Biochemist: The target is a bacterial DUF1722 domain-containing protein: MNDNKKISQKLWAQNKYLVLSKSQKIYKDIRALLKKEDIAPDEVQLLIDQAIKLEENPKEVINSLQHIWGYFKNCAEKNAKEKFLNMIELYKYGKINKKEILIYLLTLLKKYPNKYLEDSNIFKEEEN

The starting binder is a nanobody, numbered sequentially along its chain: EVQLVESGGGLVQAGGSLRLSCVASGITLSDSILAWYRQPPGNERDWVATISIFNTKYADSVKGRFTVSRDNAKNTLYLQMNSLEPEDTATYYCWDIDDNIWGQGTLVTVSS

Predicted starting complex, target first:
Amino acid sequence: MNDNKKISQKLWAQNKYLVLSKSQKIYKDIRALLKKEDIAPDEVQLLIDQAIKLEENPKEVINSLQHIWGYFKNCAEKNAKEKFLNMIELYKYGKINKKEILIYLLTLLKKYPNKYLEDSNIFKEEEN
Amino acid sequence: EVQLVESGGGLVQAGGSLRLSCVASGITLSDSILAWYRQPPGNERDWVATISIFNTKYADSVKGRFTVSRDNAKNTLYLQMNSLEPEDTATYYCWDIDDNIWGQGTLVTVSS
Repeated sequence: MNDNKKISQKLWAQNKYLVLSKSQKIYKDIRALLKKEDIAPDEVQLLIDQAIKLEENPKEVINSLQHIWGYFKNCAEKNAKEKFLNMIELYKYGKINKKEILIYLLTLLKKYPNKYLEDSNIFKEEEN
Repeated sequence: EVQLVESGGGLVQAGGSLRLSCVASGITLSDSILAWYRQPPGNERDWVATISIFNTKYADSVKGRFTVSRDNAKNTLYLQMNSLEPEDTATYYCWDIDDNIWGQGTLVTVSS
């Protein structure tokens, strides 16, 4: 694997849940781009930057957060799922912010470590 | 045992004020996401407000009239209700979202 492909795959791994939280279309476009043998990291970064600039869309955010929840569904306690579902419902109707759910998922990640999620930039998008 | 107990409800004239309390035992509220809901007679529970360590949000119908606060030393959630209207008549419940525990409610009646 050449250096460009390695850099592009690492860049994608760090950003795929952030991108999914913004646009399923751009998510699929980057996956298609990464199938090419001669990809440039700049092409991947350009699409990531386009996704980051999009306004928050609750449907896309919920979809991404549910994918992240999938890492915990088999190891987390029963009340953890109930709390996650309650927070998703509240977020859906504007009763809490996305930040609340991301913080909760970070507490789960501390209890059930996963290196892939630990390196994900969706947890680092928080200003302040 | 874990409990949430609301108090401070009662009969009040329109334009009046009440302060509701929700006292927790068996859990600590300081880091919890907490909410007030109300159930008007014959209707479903309606969201009133949510408080976290980051922010507080209010339903449009109560903005500017109701204030949520937390006293961590007393392990208590408050709802200050000002400029009460007959439409605010309901049983008011506190909810600890983190633990998924509801109080039993306190009745507020606003007469015109």

Where does it sit?

Structural biologist: On target helix residues E82, K83, N86, M87, L90, K99, E100 and I103, and the loop from G94 to N97. The binder's CDR3 faces the stretch from E82 to L90, while CDR2 meets the loop and the helix after it. All structures and changes in binding here are predictions, not measurements.

Biochemist: What does D98->S do in CDR3?

Structural biologist: The design ranks about the same. Serine still touches target K83 but gives up the salt bridge, and binder N100 stops packing against target E82. The charge pair seems dispensable. D98 stays.

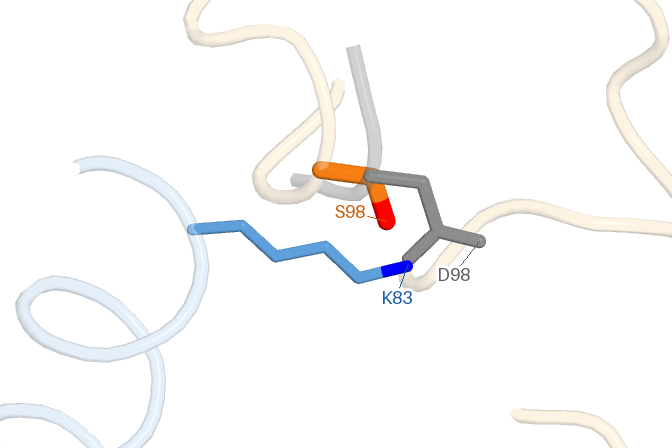
D98->S beside target K83, with the old side chain gray, the new one orange and target residues blue, as in all close-ups. These views use one predicted model apiece and draw its polar contacts as dashes; the text counts only contacts that most of the models share.

Biochemist: And T50->H, S52->R and K57->I together, in CDR2?

Structural biologist: Far lower, with no reliable pose. The original residues hydrogen-bond to the target's K95 backbone, E100 and N97, respectively. All three bonds are at risk, but no single mutation can be blamed.

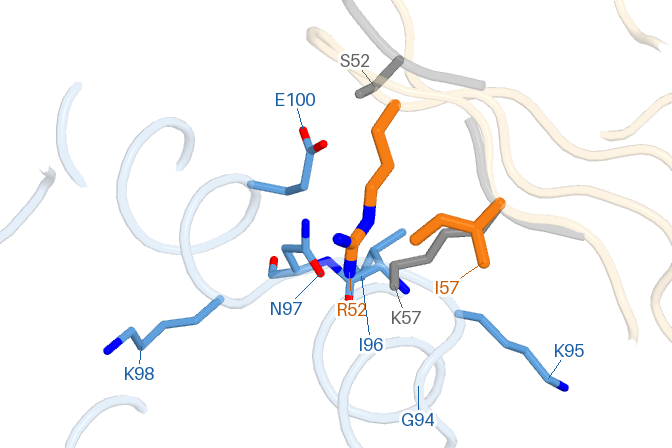
K57->I and S52->R overlaid on the earlier pose, near target G94 to K98 and E100.

Biochemist: How about I97->R in CDR3?

Structural biologist: That ranks far lower, and no convincing complex emerges. Isoleucine rests against target L90, a hydrophobic neighbor that probably offers little to a long, charged side chain.

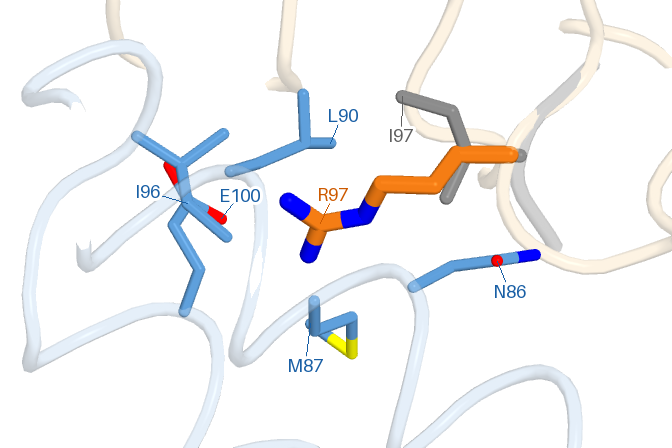
I97->R overlaid on the earlier pose, among target N86, M87, L90, I96 and E100.

Biochemist: And I97->L?

Structural biologist: It ranks higher and becomes the running best. Leucine keeps the contact with target L90 and also reaches K83, N86 and M87. It is similarly hydrophobic but branches farther from the backbone, which may suit this helix face.

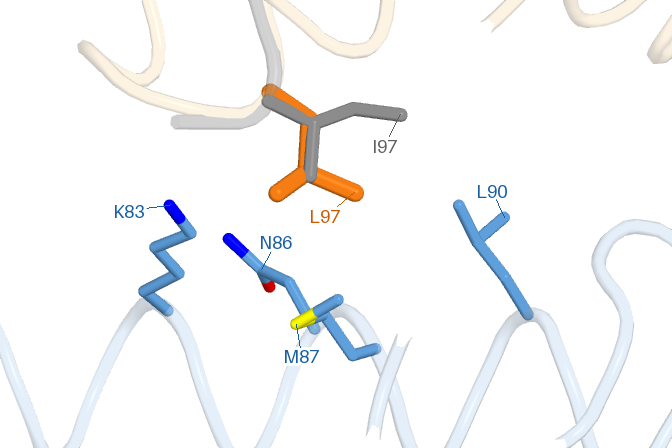
I97->L with target K83, N86, M87 and L90.

Biochemist: What happens with S52->F in CDR2?

Structural biologist: The design falls far below the running best and has no dependable pose. Serine hydrogen-bonds to target E100. Phenylalanine cannot, and its ring may be too large for the space.

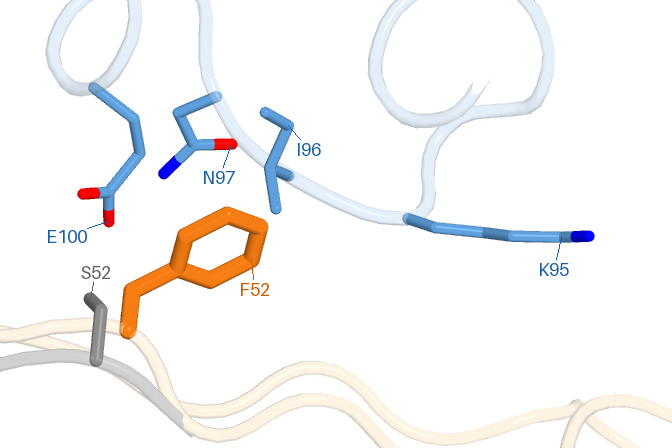
S52->F overlaid on the earlier pose, near target K95, I96, N97 and E100.

Biochemist: And N55->S, in the same loop?

Structural biologist: The ranking is essentially unchanged. Both polar side chains only graze target N97 and E100, so little is gained or lost. The running best keeps N55.

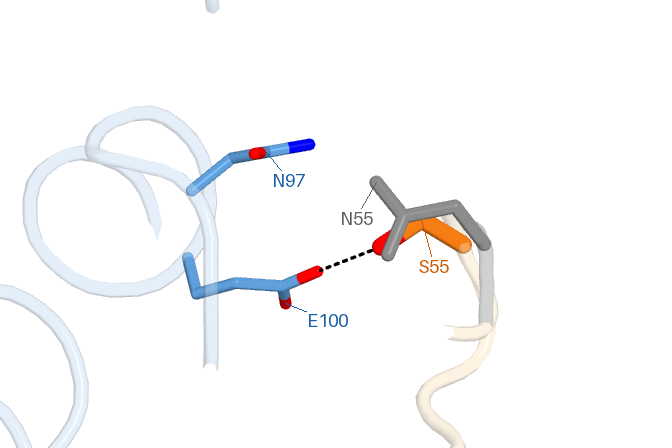
N55->S near target N97 and E100.

Biochemist: What about S52->G?

Structural biologist: It ranks about level. The serine's hydrogen bond to target E100 disappears, but the backbones of binder I53 and F54 now bond to that glutamate, and binder T50 packs against target I96. These may compensate, suggesting that small size matters more here than the hydroxyl. S52 stays.

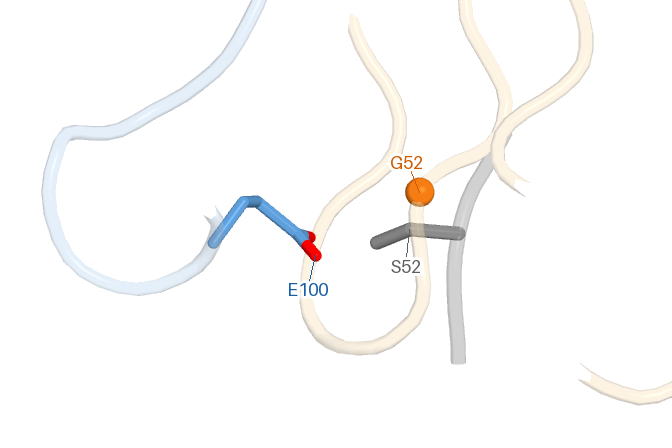
S52->G beside target E100.

Biochemist: How does K57->P fare in CDR2?

Structural biologist: It ranks far lower, without a trustworthy pose. Lysine lies along target G94, K95 and I96 and hydrogen-bonds to N97. Proline lacks that reach and hydrogen-bond donor, and it may also distort the binder's backbone.

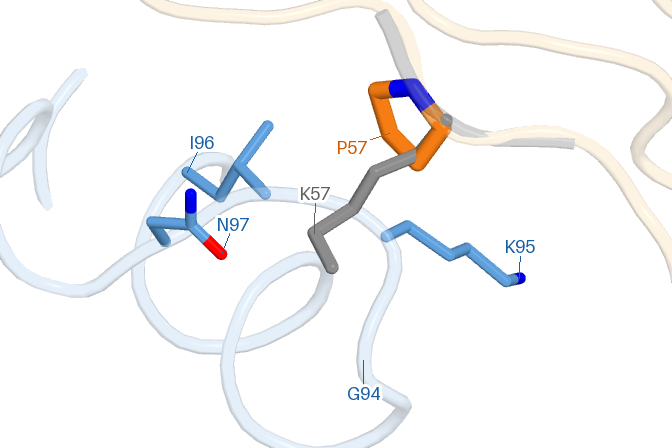
K57->P overlaid on the earlier pose, beside target G94 to N97.

Biochemist: Suppose F54->I and N55->S in CDR2 come together with D99->N in CDR3.

Structural biologist: That design ranks higher, and all three carry into the running best. Isoleucine packs against target K99, E100 and I103, as phenylalanine does. S55 hydrogen-bonds to target E100, which asparagine only brushes, and binder T50 picks up target I96. Binder position 99 has no steady contact either way. This comparison alone cannot divide the credit.

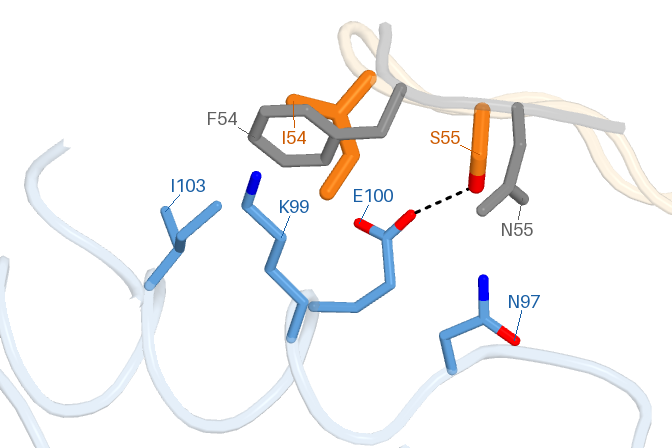
F54->I and N55->S with target N97, K99, E100 and I103.

Biochemist: What if S55->N puts the asparagine back?

Structural biologist: The ranking hardly moves. The hydrogen bond to target E100 gives way to glancing contact with N97 and E100. So the previous gain probably comes from F54->I, D99->N or both. The running best retains S55.

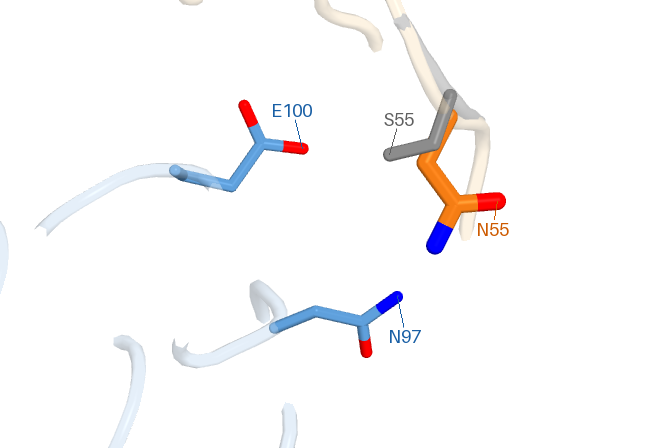
S55->N near target N97 and E100.

Biochemist: What does I33->W do in CDR1?

Structural biologist: It ranks far lower. In the running best, isoleucine packs against target M87. Tryptophan keeps that contact, adds target K83 and E100, and hydrogen-bonds to E100. Those additions don't explain the drop, though the large ring may strain the fit between the helices.

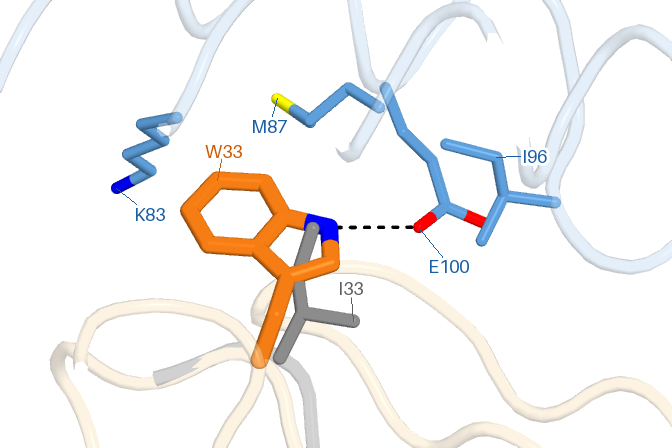
I33->W among target K83, M87, I96 and E100.

Biochemist: And L97->E in CDR3?

Structural biologist: Far lower, with no credible pose. Leucine covers target K83, N86, M87 and L90. Burying a carboxylate against methionine and leucine is probably costly, even with a lysine nearby. Both charges tried at this position fare poorly.

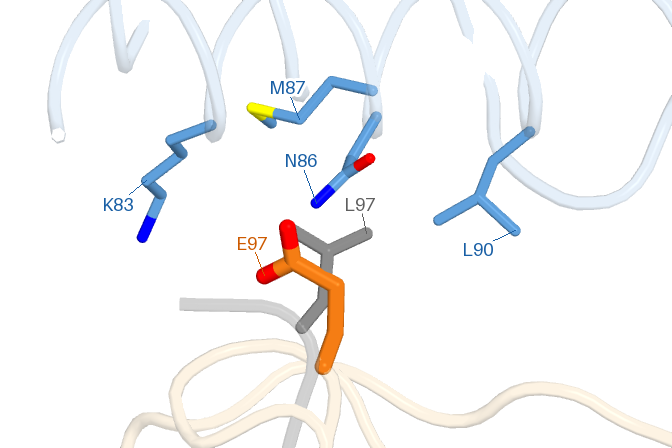
L97->E with target K83, N86, M87 and L90.

Biochemist: Next door, what about D98->R?

Structural biologist: The design ranks far lower. Aspartate's salt bridge to target K83 is gone, arginine scarcely reaches that lysine, and binder T50 loses target I96. Since serine is tolerated without the bridge, charge repulsion or extra bulk is the likelier cause.

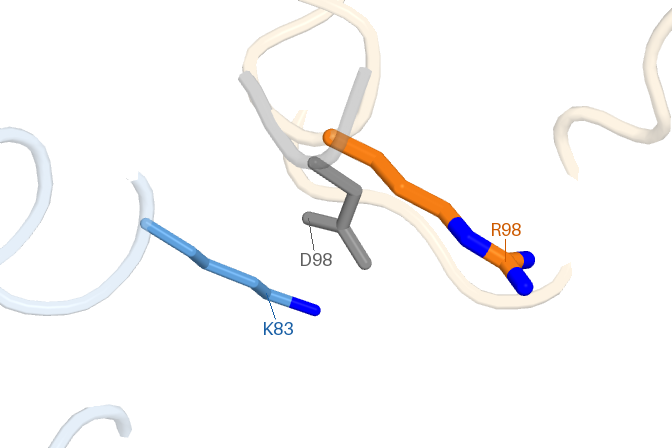
D98->R beside target K83.

Biochemist: How does L97->V compare?

Structural biologist: It ranks higher, making it the running best. Valine packs only against target L90, giving up leucine's contacts with K83, N86 and M87. Meanwhile, binder I33 gains target I96 and E100, and binder S52 packs against that glutamate too. A more compact hydrophobic residue may let the rest of the binder settle closer.

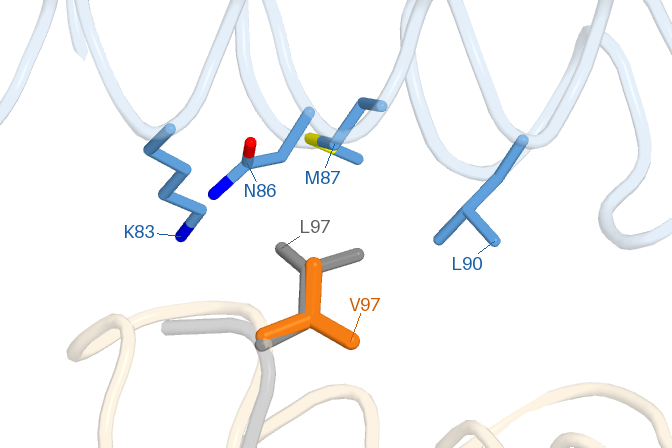
L97->V with target K83, N86, M87 and L90.

Biochemist: And V97->A?

Structural biologist: That ranks lower. Alanine loses the packing against target L90 and shows a backbone hydrogen bond to target N86 instead. A lone methyl group seems too short to reach the leucine, so V97 stays.

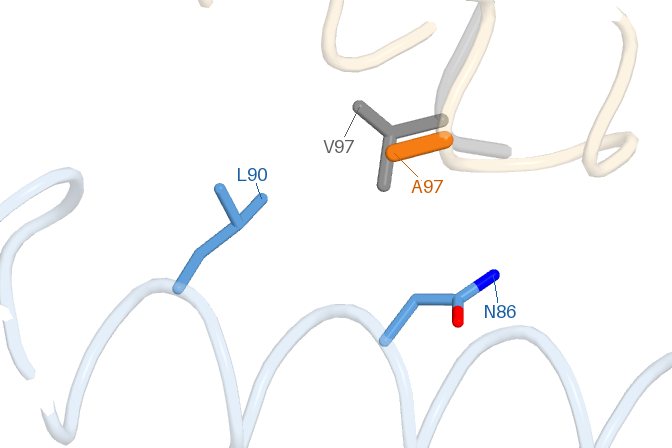
V97->A near target N86 and L90.

Biochemist: What comes of D98->W?

Structural biologist: It ranks below the running best. The salt bridge to target K83 becomes a backbone hydrogen bond, and tryptophan spreads over target M87, I103, Y104 and T107. The contacts don't account for the decline, but with serine tolerated and arginine disfavored, this position may prefer short side chains.

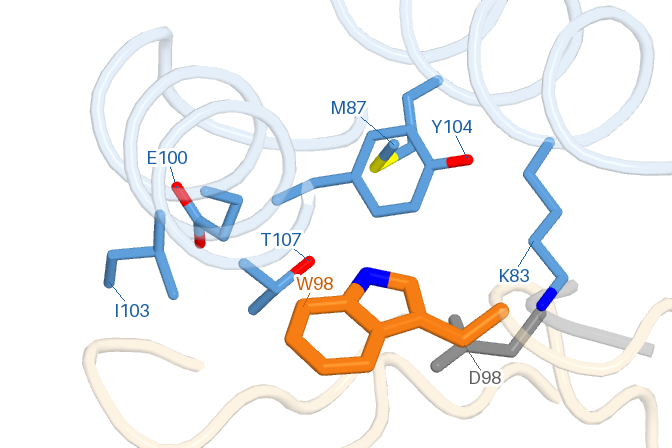
D98->W among target K83, M87, E100, I103, Y104 and T107.

Biochemist: And W95->Y in CDR3?

Structural biologist: The design ranks far lower. Tryptophan packs against target N86 and L90, whereas tyrosine offers just a hydrogen bond to N86. Binder I33 also loses target M87 and I96, and binder T50 loses I96. The broader ring appears to support packing beyond its own contacts.

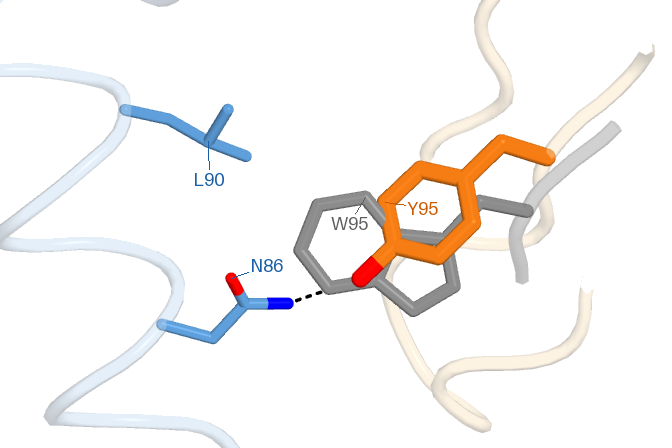
W95->Y beside target N86 and L90.

Biochemist: Which design is best overall?

Structural biologist: The one carrying F54->I, N55->S, I97->V and D99->N. It ranks far higher than the start, with moderate confidence in its predicted interface.

Its sequence is: EVQLVESGGGLVQAGGSLRLSCVASGITLSDSILAWYRQPPGNERDWVATISIISTKYADSVKGRFTVSRDNAKNTLYLQMNSLEPEDTATYYCWDVDNNIWGQGTLVTVSS

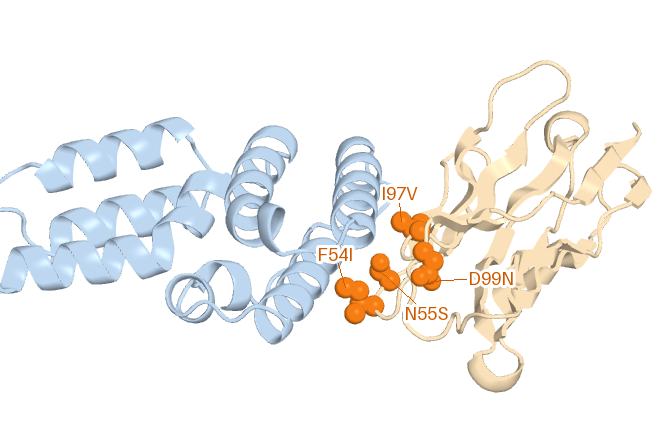
The final complex, with the target pale blue, the binder pale orange and side chains that differ from the start as orange spheres.

Biochemist: So what does this target want from a binder?

Structural biologist: The predictions favor well-fitted hydrophobic packing around target M87, L90 and I96. That means tryptophan at binder position 95, a modest branched side chain at 97, with valine in the best design, and isoleucine over tryptophan at 33.

In CDR2, they favor a small residue at 52 facing target E100, and lysine over proline at 57 along the target loop. Binder I54 covers target K99, E100 and I103, though its benefit is never separated from that of N99. Position 55 accepts serine or asparagine, and 98 accepts aspartate or serine beside target K83. Binder W47 and T50 contact target K95, and binder N100 contacts target E82, but none is tested alone.

The changes to avoid are charge or alanine at binder position 97, tyrosine at 95, proline at 57, and bulky side chains at 33, 52 or 98, even where they add contacts.